The target is a variant SH3 domain-containing protein from Xanthomonadales.

Target sequence: MMARLLRDYRRTYADPVRFASGERVTLGARDGEWPQFIWATDAGGRSGWVHERYLDTTTGTTASAVRDYSALELDANAGERVRLIEEAGGWYWVENECGAQGWLPARDLSMEQERGDA

Starting binder sequence: SLEEMLEMAKEMLELLEKAKEVEETDPEKAEEYRDQFEEIMREFKQKYPEQAKKLEEKGALLPEKFLAIFSVKIAIKRAKRTIKKLEKEIKENQ

The predicted pose of the binder on its target:
Amino acid sequence: MMARLLRDYRRTYADPVRFASGERVTLGARDGEWPQFIWATDAGGRSGWVHERYLDTTTGTTASAVRDYSALELDANAGERVRLIEEAGGWYWVENECGAQGWLPARDLSMEQERGDA
Amino acid sequence: SLEEMLEMAKEMLELLEKAKEVEETDPEKAEEYRDQFEEIMREFKQKYPEQAKKLEEKGALLPEKFLAIFSVKIAIKRAKRTIKKLEKEIKENQ
């Protein structure tokens, strides 16, 4: 499914938490309001709240990543087209026409319906 | 600076309180206040990324990815926590 940017978007953090499947991360506390989110520190020392779905949390103070994950946001300009890959919490993981990927807020996207839904 | 961070946090709280005040009677205006809050929060994080991450870890500064799942009520509570933590740090550095 394709969408277009309604306005410019610029990433919040330049170097957010990220990891590949199989990598070890260090775990901190769960969020007080949304305990499905766990504070995680990746191998490069980058930290952030990560949904437990990306982690094997059975080992206590560390976990193996069960999926690739990045908190990276995509810099984009109004009118750019992106391909929608995954939705989470009001955000889409997308790919632009140059092959760069990242998160964009759903409220900044206008969905384009593609022909051929069967 | 810590003083600029505190002023930004106070502005964030003010915008959230305005959004809460009108959310039932003027939802379009409430959305405008939420957008302004989010812009200041992102500016804070872009300018002060290390302090912002510490505040996020403490459950004070709201992670941007939680905006669709947090209510304005929770956002206000966290903005107040952010202000308190910054005020304490300023006093400890005097």

All structures and outcomes here are computed predictions, not laboratory measurements.

## Step 1: Positions 64, 70 and 81

Q: If we make E64V+F70V+R81N, do we lose affinity?

A: Yes, predicted affinity falls sharply. In the starting design, Glu64 rests on target Thr12 and Trp91, Phe70 on target Trp34, and Arg81 pairs with target Glu33. The variant has no reliable bound structure, so no single edit can be blamed.

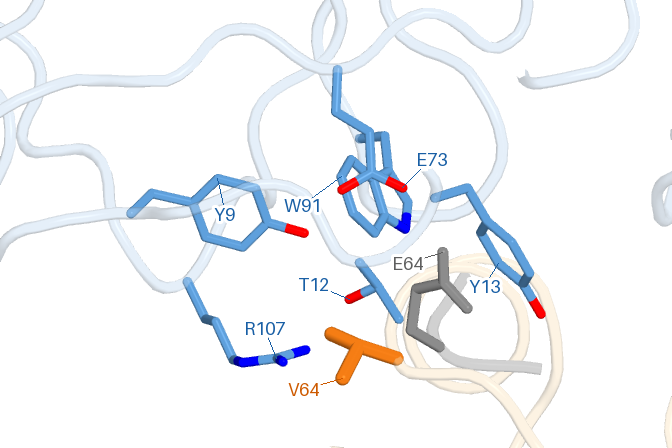
E64V near target Thr12, Glu73 and Trp91, with the old side chain gray, the new one orange and target residues blue. Throughout, dashed lines are the polar contacts of just the one model drawn; the discussion ignores those that don't recur across predictions.

## Step 2: Positions 57, 65 and 78

Q: How does E57S+K65N+R78F compare with the working design?

A: It probably does far worse, and its placement is uncertain. The edits remove Glu57's hydrogen bond to target Trp39, Lys65's salt bridge to target Glu73, and Arg78's bridges to target Asp31 and Glu33.

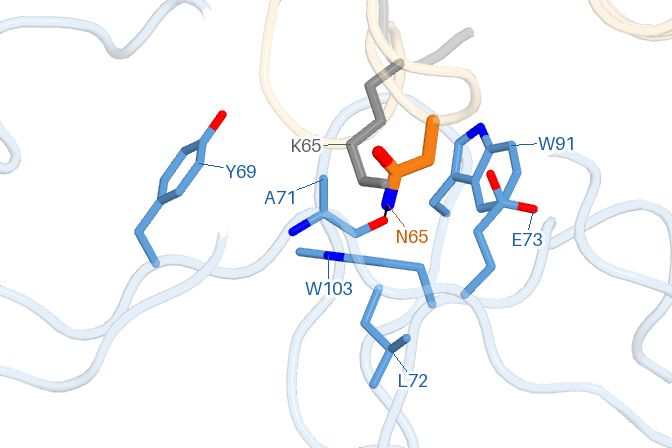
K65N near target Ala71, Glu73, Trp91 and Trp103.

## Step 3: Position 78

Q: Does R78N improve binding, or is it a liability?

A: It's a major predicted liability, leaving no convincing complex. Short, neutral asparagine cannot replace arginine's salt bridges to target Asp31 and Glu33, which suggests that this acidic patch needs a long, positive partner.

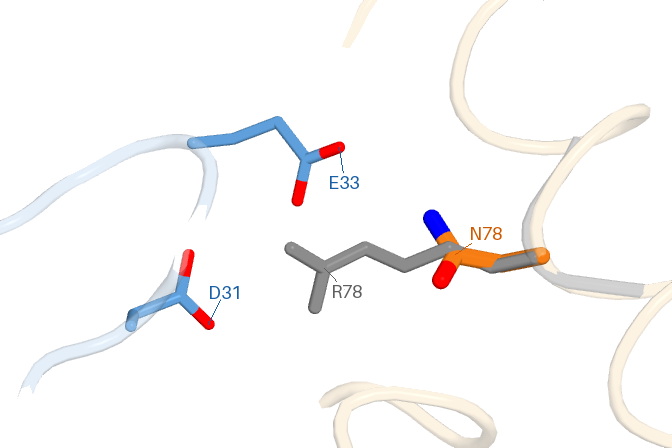
R78N overlaid on the earlier pose, beside target Asp31 and Glu33.

## Step 4: Position 57

Q: Is E57R positive, negative or null for affinity?

A: Positive, most likely, and it enters the working design. Arginine, in the binder's third helix, gives up glutamate's hydrogen bond to target Trp39 but still lies against the ring. A cation can interact favorably with an aromatic face, though the contacts alone don't explain the gain.

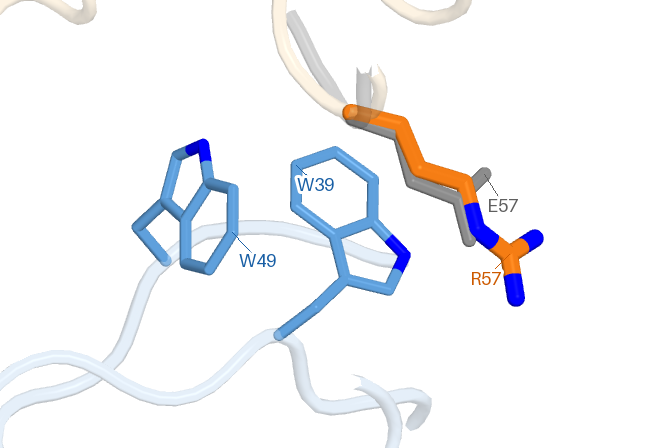
E57R beside target Trp39 and Trp49.

## Step 5: Position 46

Q: Does Q46R cost us affinity?

A: Yes, predicted affinity falls. Like glutamine, arginine hydrogen-bonds from the second helix to the backbone of target Arg10 and Arg11. Its packing shifts from target Thr12 to Arg10, while binder Arg42 picks up Thr12. Extra positive charge may be unwelcome beside these target arginines.

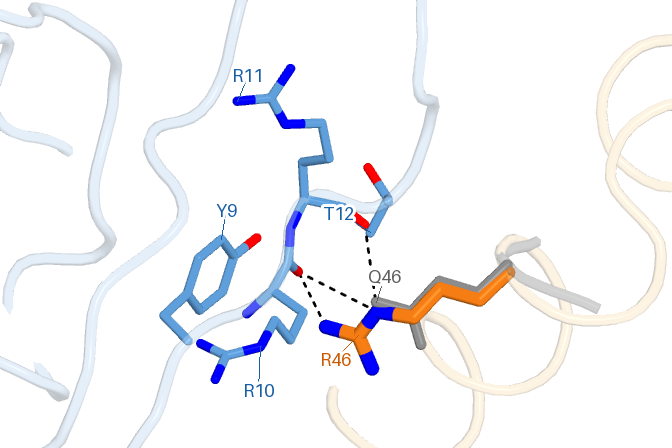
Q46R beside target Arg10, Arg11 and Thr12.

## Step 6: Positions 38, 52 and 56

Q: How does E38Y+A52H+E56Y measure up to the working design?

A: It probably falls far short, with no dependable binding position. Rings replace Glu38, which pairs with target Arg107, and Ala52 and Glu56, which both touch target Tyr13. Crowding or lost polar contacts could be responsible.

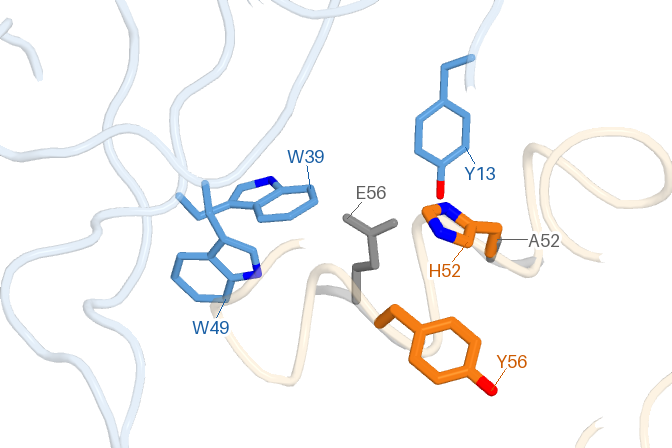
E56Y and A52H overlaid on the earlier pose, near target Tyr13, Trp39 and Trp49.

## Step 7: Positions 49, 77 and 78

Q: Is P49V+K77E+R78Y a help or a liability?

A: It's a severe predicted liability, and the complex is unresolved. Pro49 normally touches target Tyr13, while Lys77 and Arg78 both pair with target Glu33. Replacing those positive charges with an acid and a neutral ring plausibly spoils that attraction.

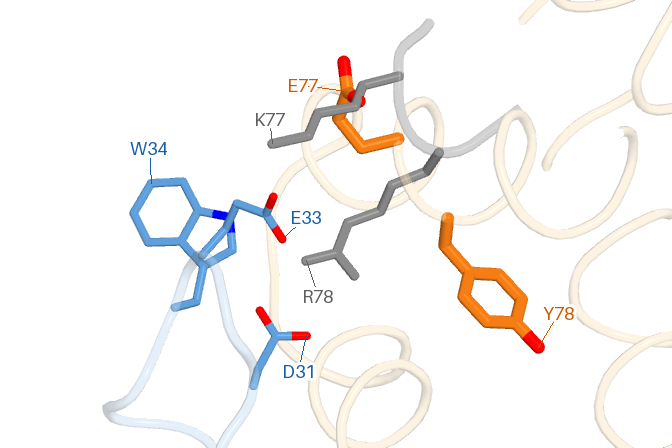
R78Y and K77E overlaid on the earlier pose, near target Asp31, Glu33 and Trp34.

## Step 8: Position 52

Q: How does A52R rate for affinity: positive, negative or null?

A: Strongly negative, most likely. Arginine keeps alanine's contact with target Tyr13 and adds a hydrogen bond to it. However, binder Arg42, Lys45 and Gln46 lose contacts with target Tyr9, Tyr13 and Arg11, respectively. The larger side chain seems to displace the neighboring helix.

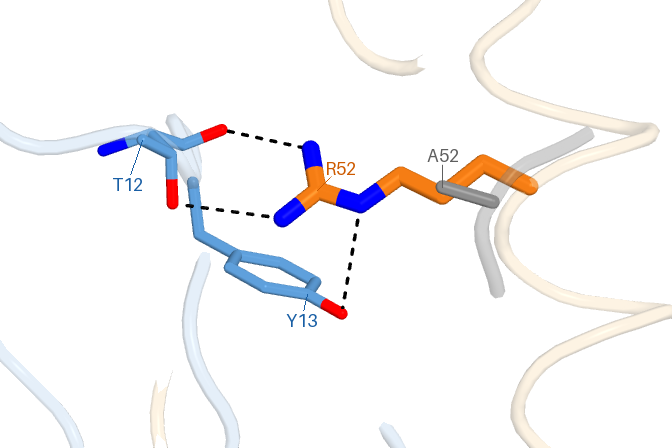
A52R beside target Thr12 and Tyr13.

## Step 9: Position 65

Q: If we make K65Q, do we lose affinity?

A: No, we gain predicted affinity, and the edit is kept. In the current model, Lys65, in the binder's long loop, only grazes target Phe37 and Tyr69. Glutamine settles against Phe37 and hydrogen-bonds to the backbone of target Trp49. A neutral amide appears better suited to this aromatic site.

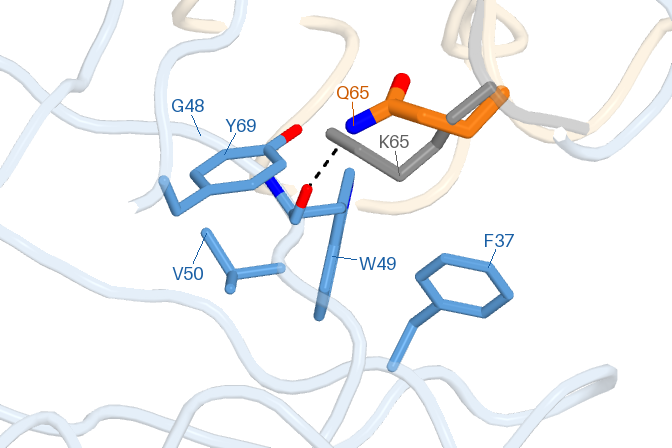
K65Q near target Phe37, Trp49 and Tyr69.

## Step 10: Position 46

Q: How does Q46K compare with the working design?

A: It probably underperforms. Lysine retains glutamine's contact with target Thr12 but loses the hydrogen bonds to the backbone of target Arg10 and Arg11. Both positive replacements have now fared worse, consistent with charge repulsion.

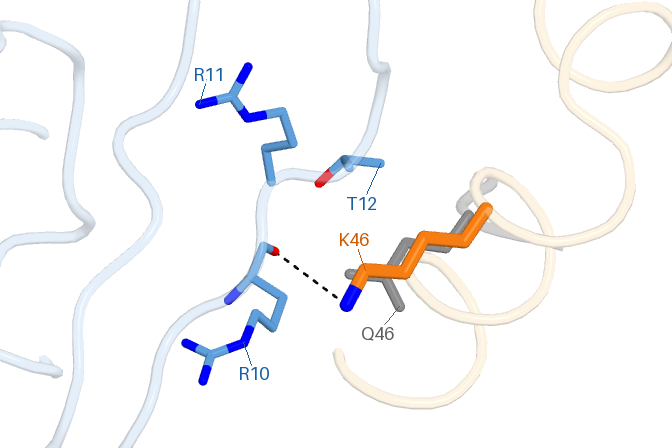
Q46K beside target Arg10, Arg11 and Thr12.

## Step 11: Positions 52, 53 and 65

Q: Does A52I+K53R+Q65K improve binding, or is it a liability?

A: It's a large predicted liability, with no trustworthy bound arrangement. The edits enlarge two residues touching target Tyr13 and remove the glutamine that bonds to the target Trp49 backbone. Their effects can't be separated.

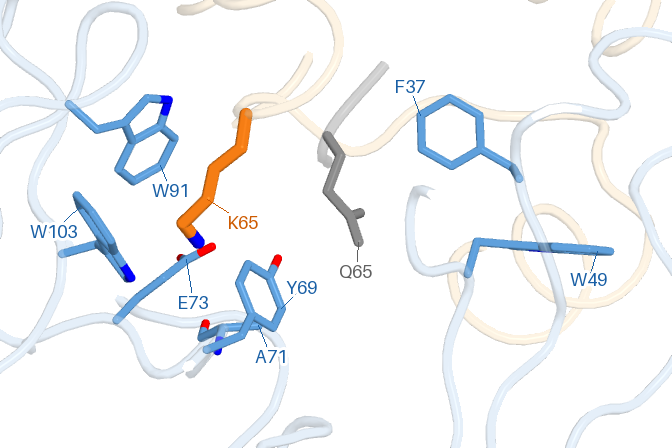
Q65K near target Phe37, Trp49 and Glu73.

## Step 12: Positions 2, 66 and 70

Q: Is L2K+F66Y+F70G positive, negative or null for affinity?

A: Negative, most likely. Binder position 2 has no lasting target contact either way. Tyr66 preserves phenylalanine's packing and adds a hydrogen bond to target Asp31, while Gly70 loses touch with target Trp34. That loss, or a floppier loop, may outweigh the new bond.

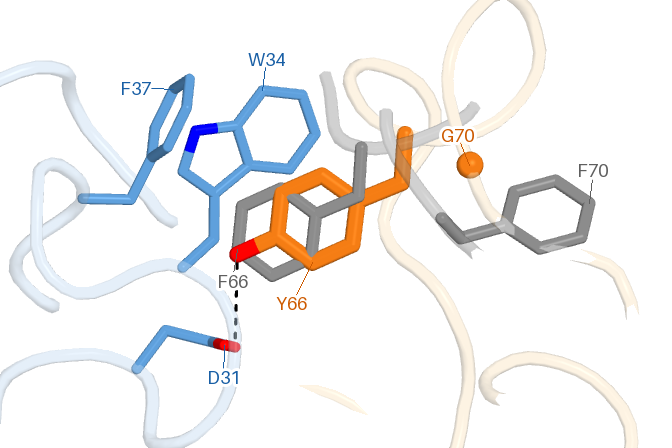
F66Y and F70G near target Asp31, Trp34 and Phe37.

## Step 13: Position 42

Q: Do we give up affinity with R42N?

A: Yes, predicted affinity drops steeply. Arg42 lies against target Tyr9 and Thr12 and hydrogen-bonds to the target Arg10 backbone. Asparagine merely brushes Thr12, apparently too short to span the gap.

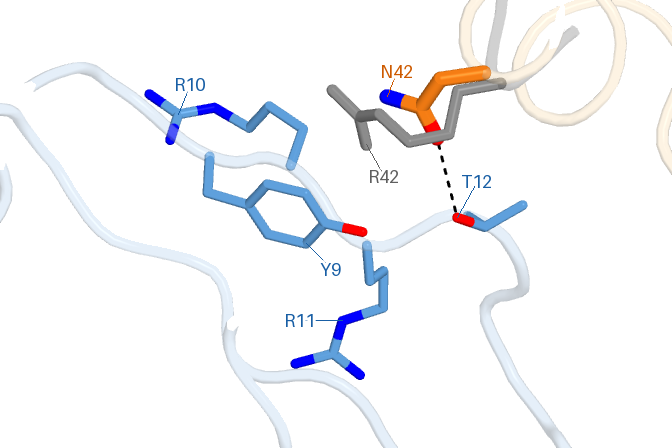
R42N near target Tyr9, Arg10 and Thr12.

## Step 14: Positions 53, 64 and 70

Q: How does K53Q+E64P+F70A stand against the working design?

A: It probably outperforms it, and all three edits carry forward. Gln53 keeps lysine's contacts with target Tyr13 and the Ser47 backbone, and Ala70 still reaches target Trp34. Pro64 removes a negative charge near target Glu73, keeps its packing on target Thr12 and Trp91, and adds a Tyr13 contact and a backbone hydrogen bond to Trp91.

Nearby, binder Phe66 gains target Trp49 and binder Ile69 gains target Gly89, though binder Gln65 leaves target Phe37. Less repulsion and a stiffer loop are plausible reasons, but no edit can take sole credit.

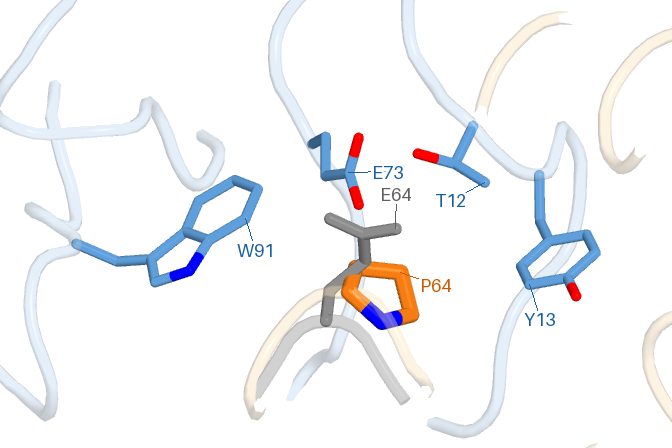
E64P near target Thr12, Tyr13, Glu73 and Trp91.

## Step 15: Position 56

Q: Is E56D an improvement or a liability?

A: It's a major predicted liability. Aspartate keeps the hydrogen bonds to target Tyr13 and Trp49 but stops packing against Tyr13. Despite new contacts elsewhere, binder Arg42, Gln46 and Pro49 lose packing on target Tyr9, Thr12 and Tyr13. Glutamate's extra carbon seems to set the spacing.

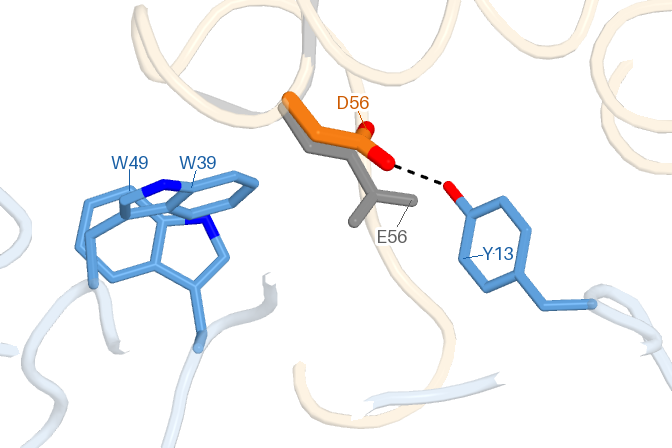
E56D beside target Tyr13, Trp39 and Trp49.

## Step 16: Position 57

Q: How does R57I rate: positive, negative or null?

A: Strongly negative for predicted affinity. Isoleucine still touches target Trp39, but binder Pro49, Ala52 and Gln53 all leave target Tyr13, with Gln53 moving onto Trp39. The short, branched side chain may shift the helix.

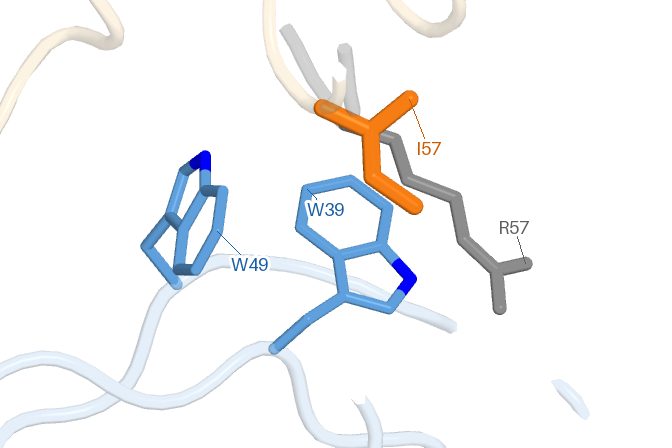
R57I beside target Trp39 and Trp49.

## Step 17: Position 69

Q: If we make I69G, do we lose affinity?

A: Yes, predicted affinity falls. Ile69 sits against target Trp34 and Gly89, whereas glycine only skims Trp34. New contacts from binder Gln65 and Arg81 apparently fail to compensate for the missing hydrophobic bulk.

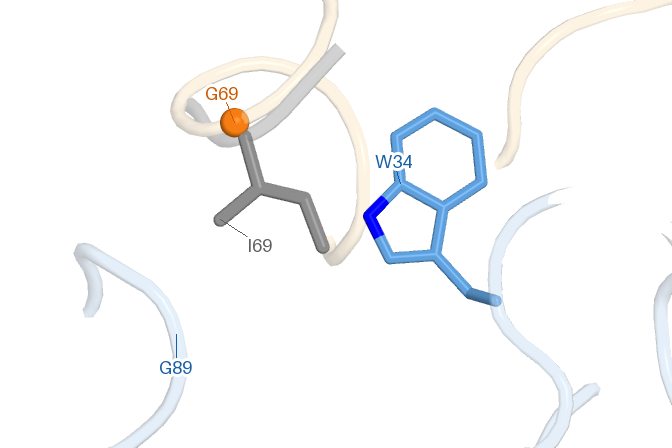
I69G near target Trp34 and Gly89.

## Step 18: Positions 66, 70 and 74

Q: How does F66L+A70L+I74M compare with the working design?

A: It probably does much worse. Leu66 keeps target Trp34 and Phe37 but loses target Asp31 and Trp49. Binder positions 70, 74 and 62 all leave Trp34, and binder Gln65 loses its hydrogen bond. Shape seems to matter here as well as hydrophobicity.

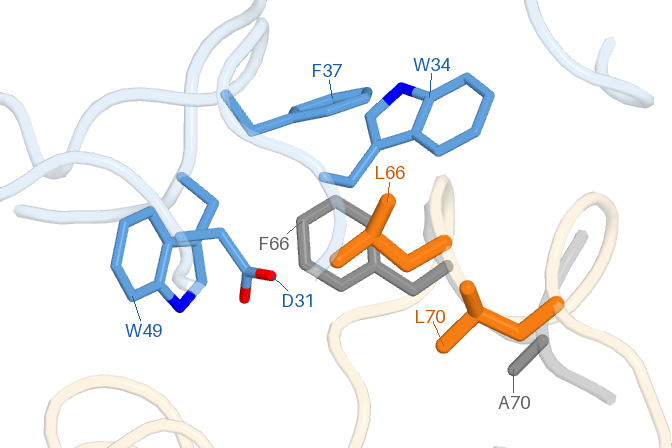
F66L and A70L near target Asp31, Trp34, Phe37 and Trp49.

## Step 19: Positions 38, 46 and 57

Q: Does E38L+Q46L+R57Y improve binding, or is it a liability?

A: It's a large predicted liability. Tyr57 adds target Trp49 to its Trp39 contact, but Leu38 forfeits the salt bridge to target Arg107, and Leu46 lets go of target Arg11 and Thr12. Binder Pro49 and Ala52 also leave target Tyr13. These losses presumably outweigh the added packing.

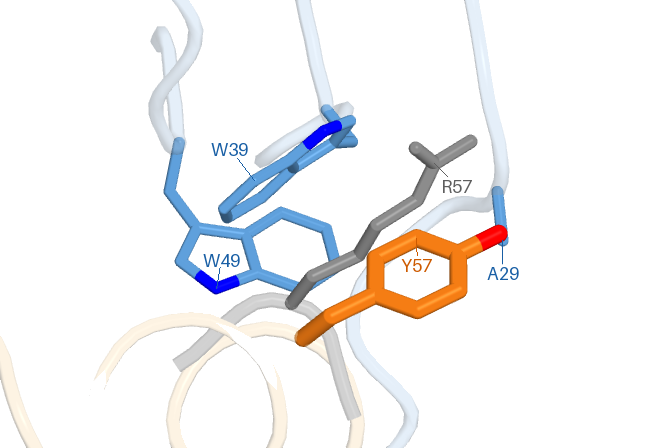
R57Y near target Ala29, Trp39 and Trp49.

## What this target wants

The best design carries K53Q+E57R+E64P+Q65K's counterpart K65Q+F70A, that is, the edits kept in steps 4, 9 and 14. It is predicted to bind far better than the start, with a confidently modelled interface.

Final sequence: SLEEMLEMAKEMLELLEKAKEVEETDPEKAEEYRDQFEEIMREFKQKYPEQAQKLERKGALLPPQFLAIASVKIAIKRAKRTIKKLEKEIKENQ

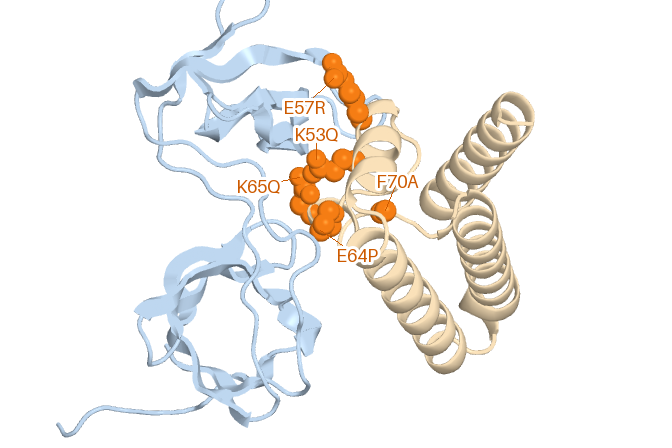
The final complex, with the target pale blue, the binder pale orange and changed side chains as orange spheres.

The predictions favor matched charges at the edges: binder Arg78 and Lys77 at the target's Asp31/Glu33 patch, and binder Asp35 and Glu38 facing target Arg107. Along the target's Tyr9 to Tyr13 loop, they favor a long arginine at binder position 42, neutral glutamine at 46, small alanine at 52 and full-length glutamate at 56.

Against the target's aromatic residues, the preferred binder side chains are Arg57 on Trp39, Gln65 at the Trp49 backbone, and Phe66 and Ile69 around Trp34. Pro64, Gln53 and Ala70 are supported as a set.

The models argue against shortening binder residues 42, 56, 69 or 78, putting positive charge at 46, adding bulk at 52, or placing isoleucine at 57. An extra hydrogen bond is no guarantee of improvement, especially when it disturbs the packing around target Tyr13.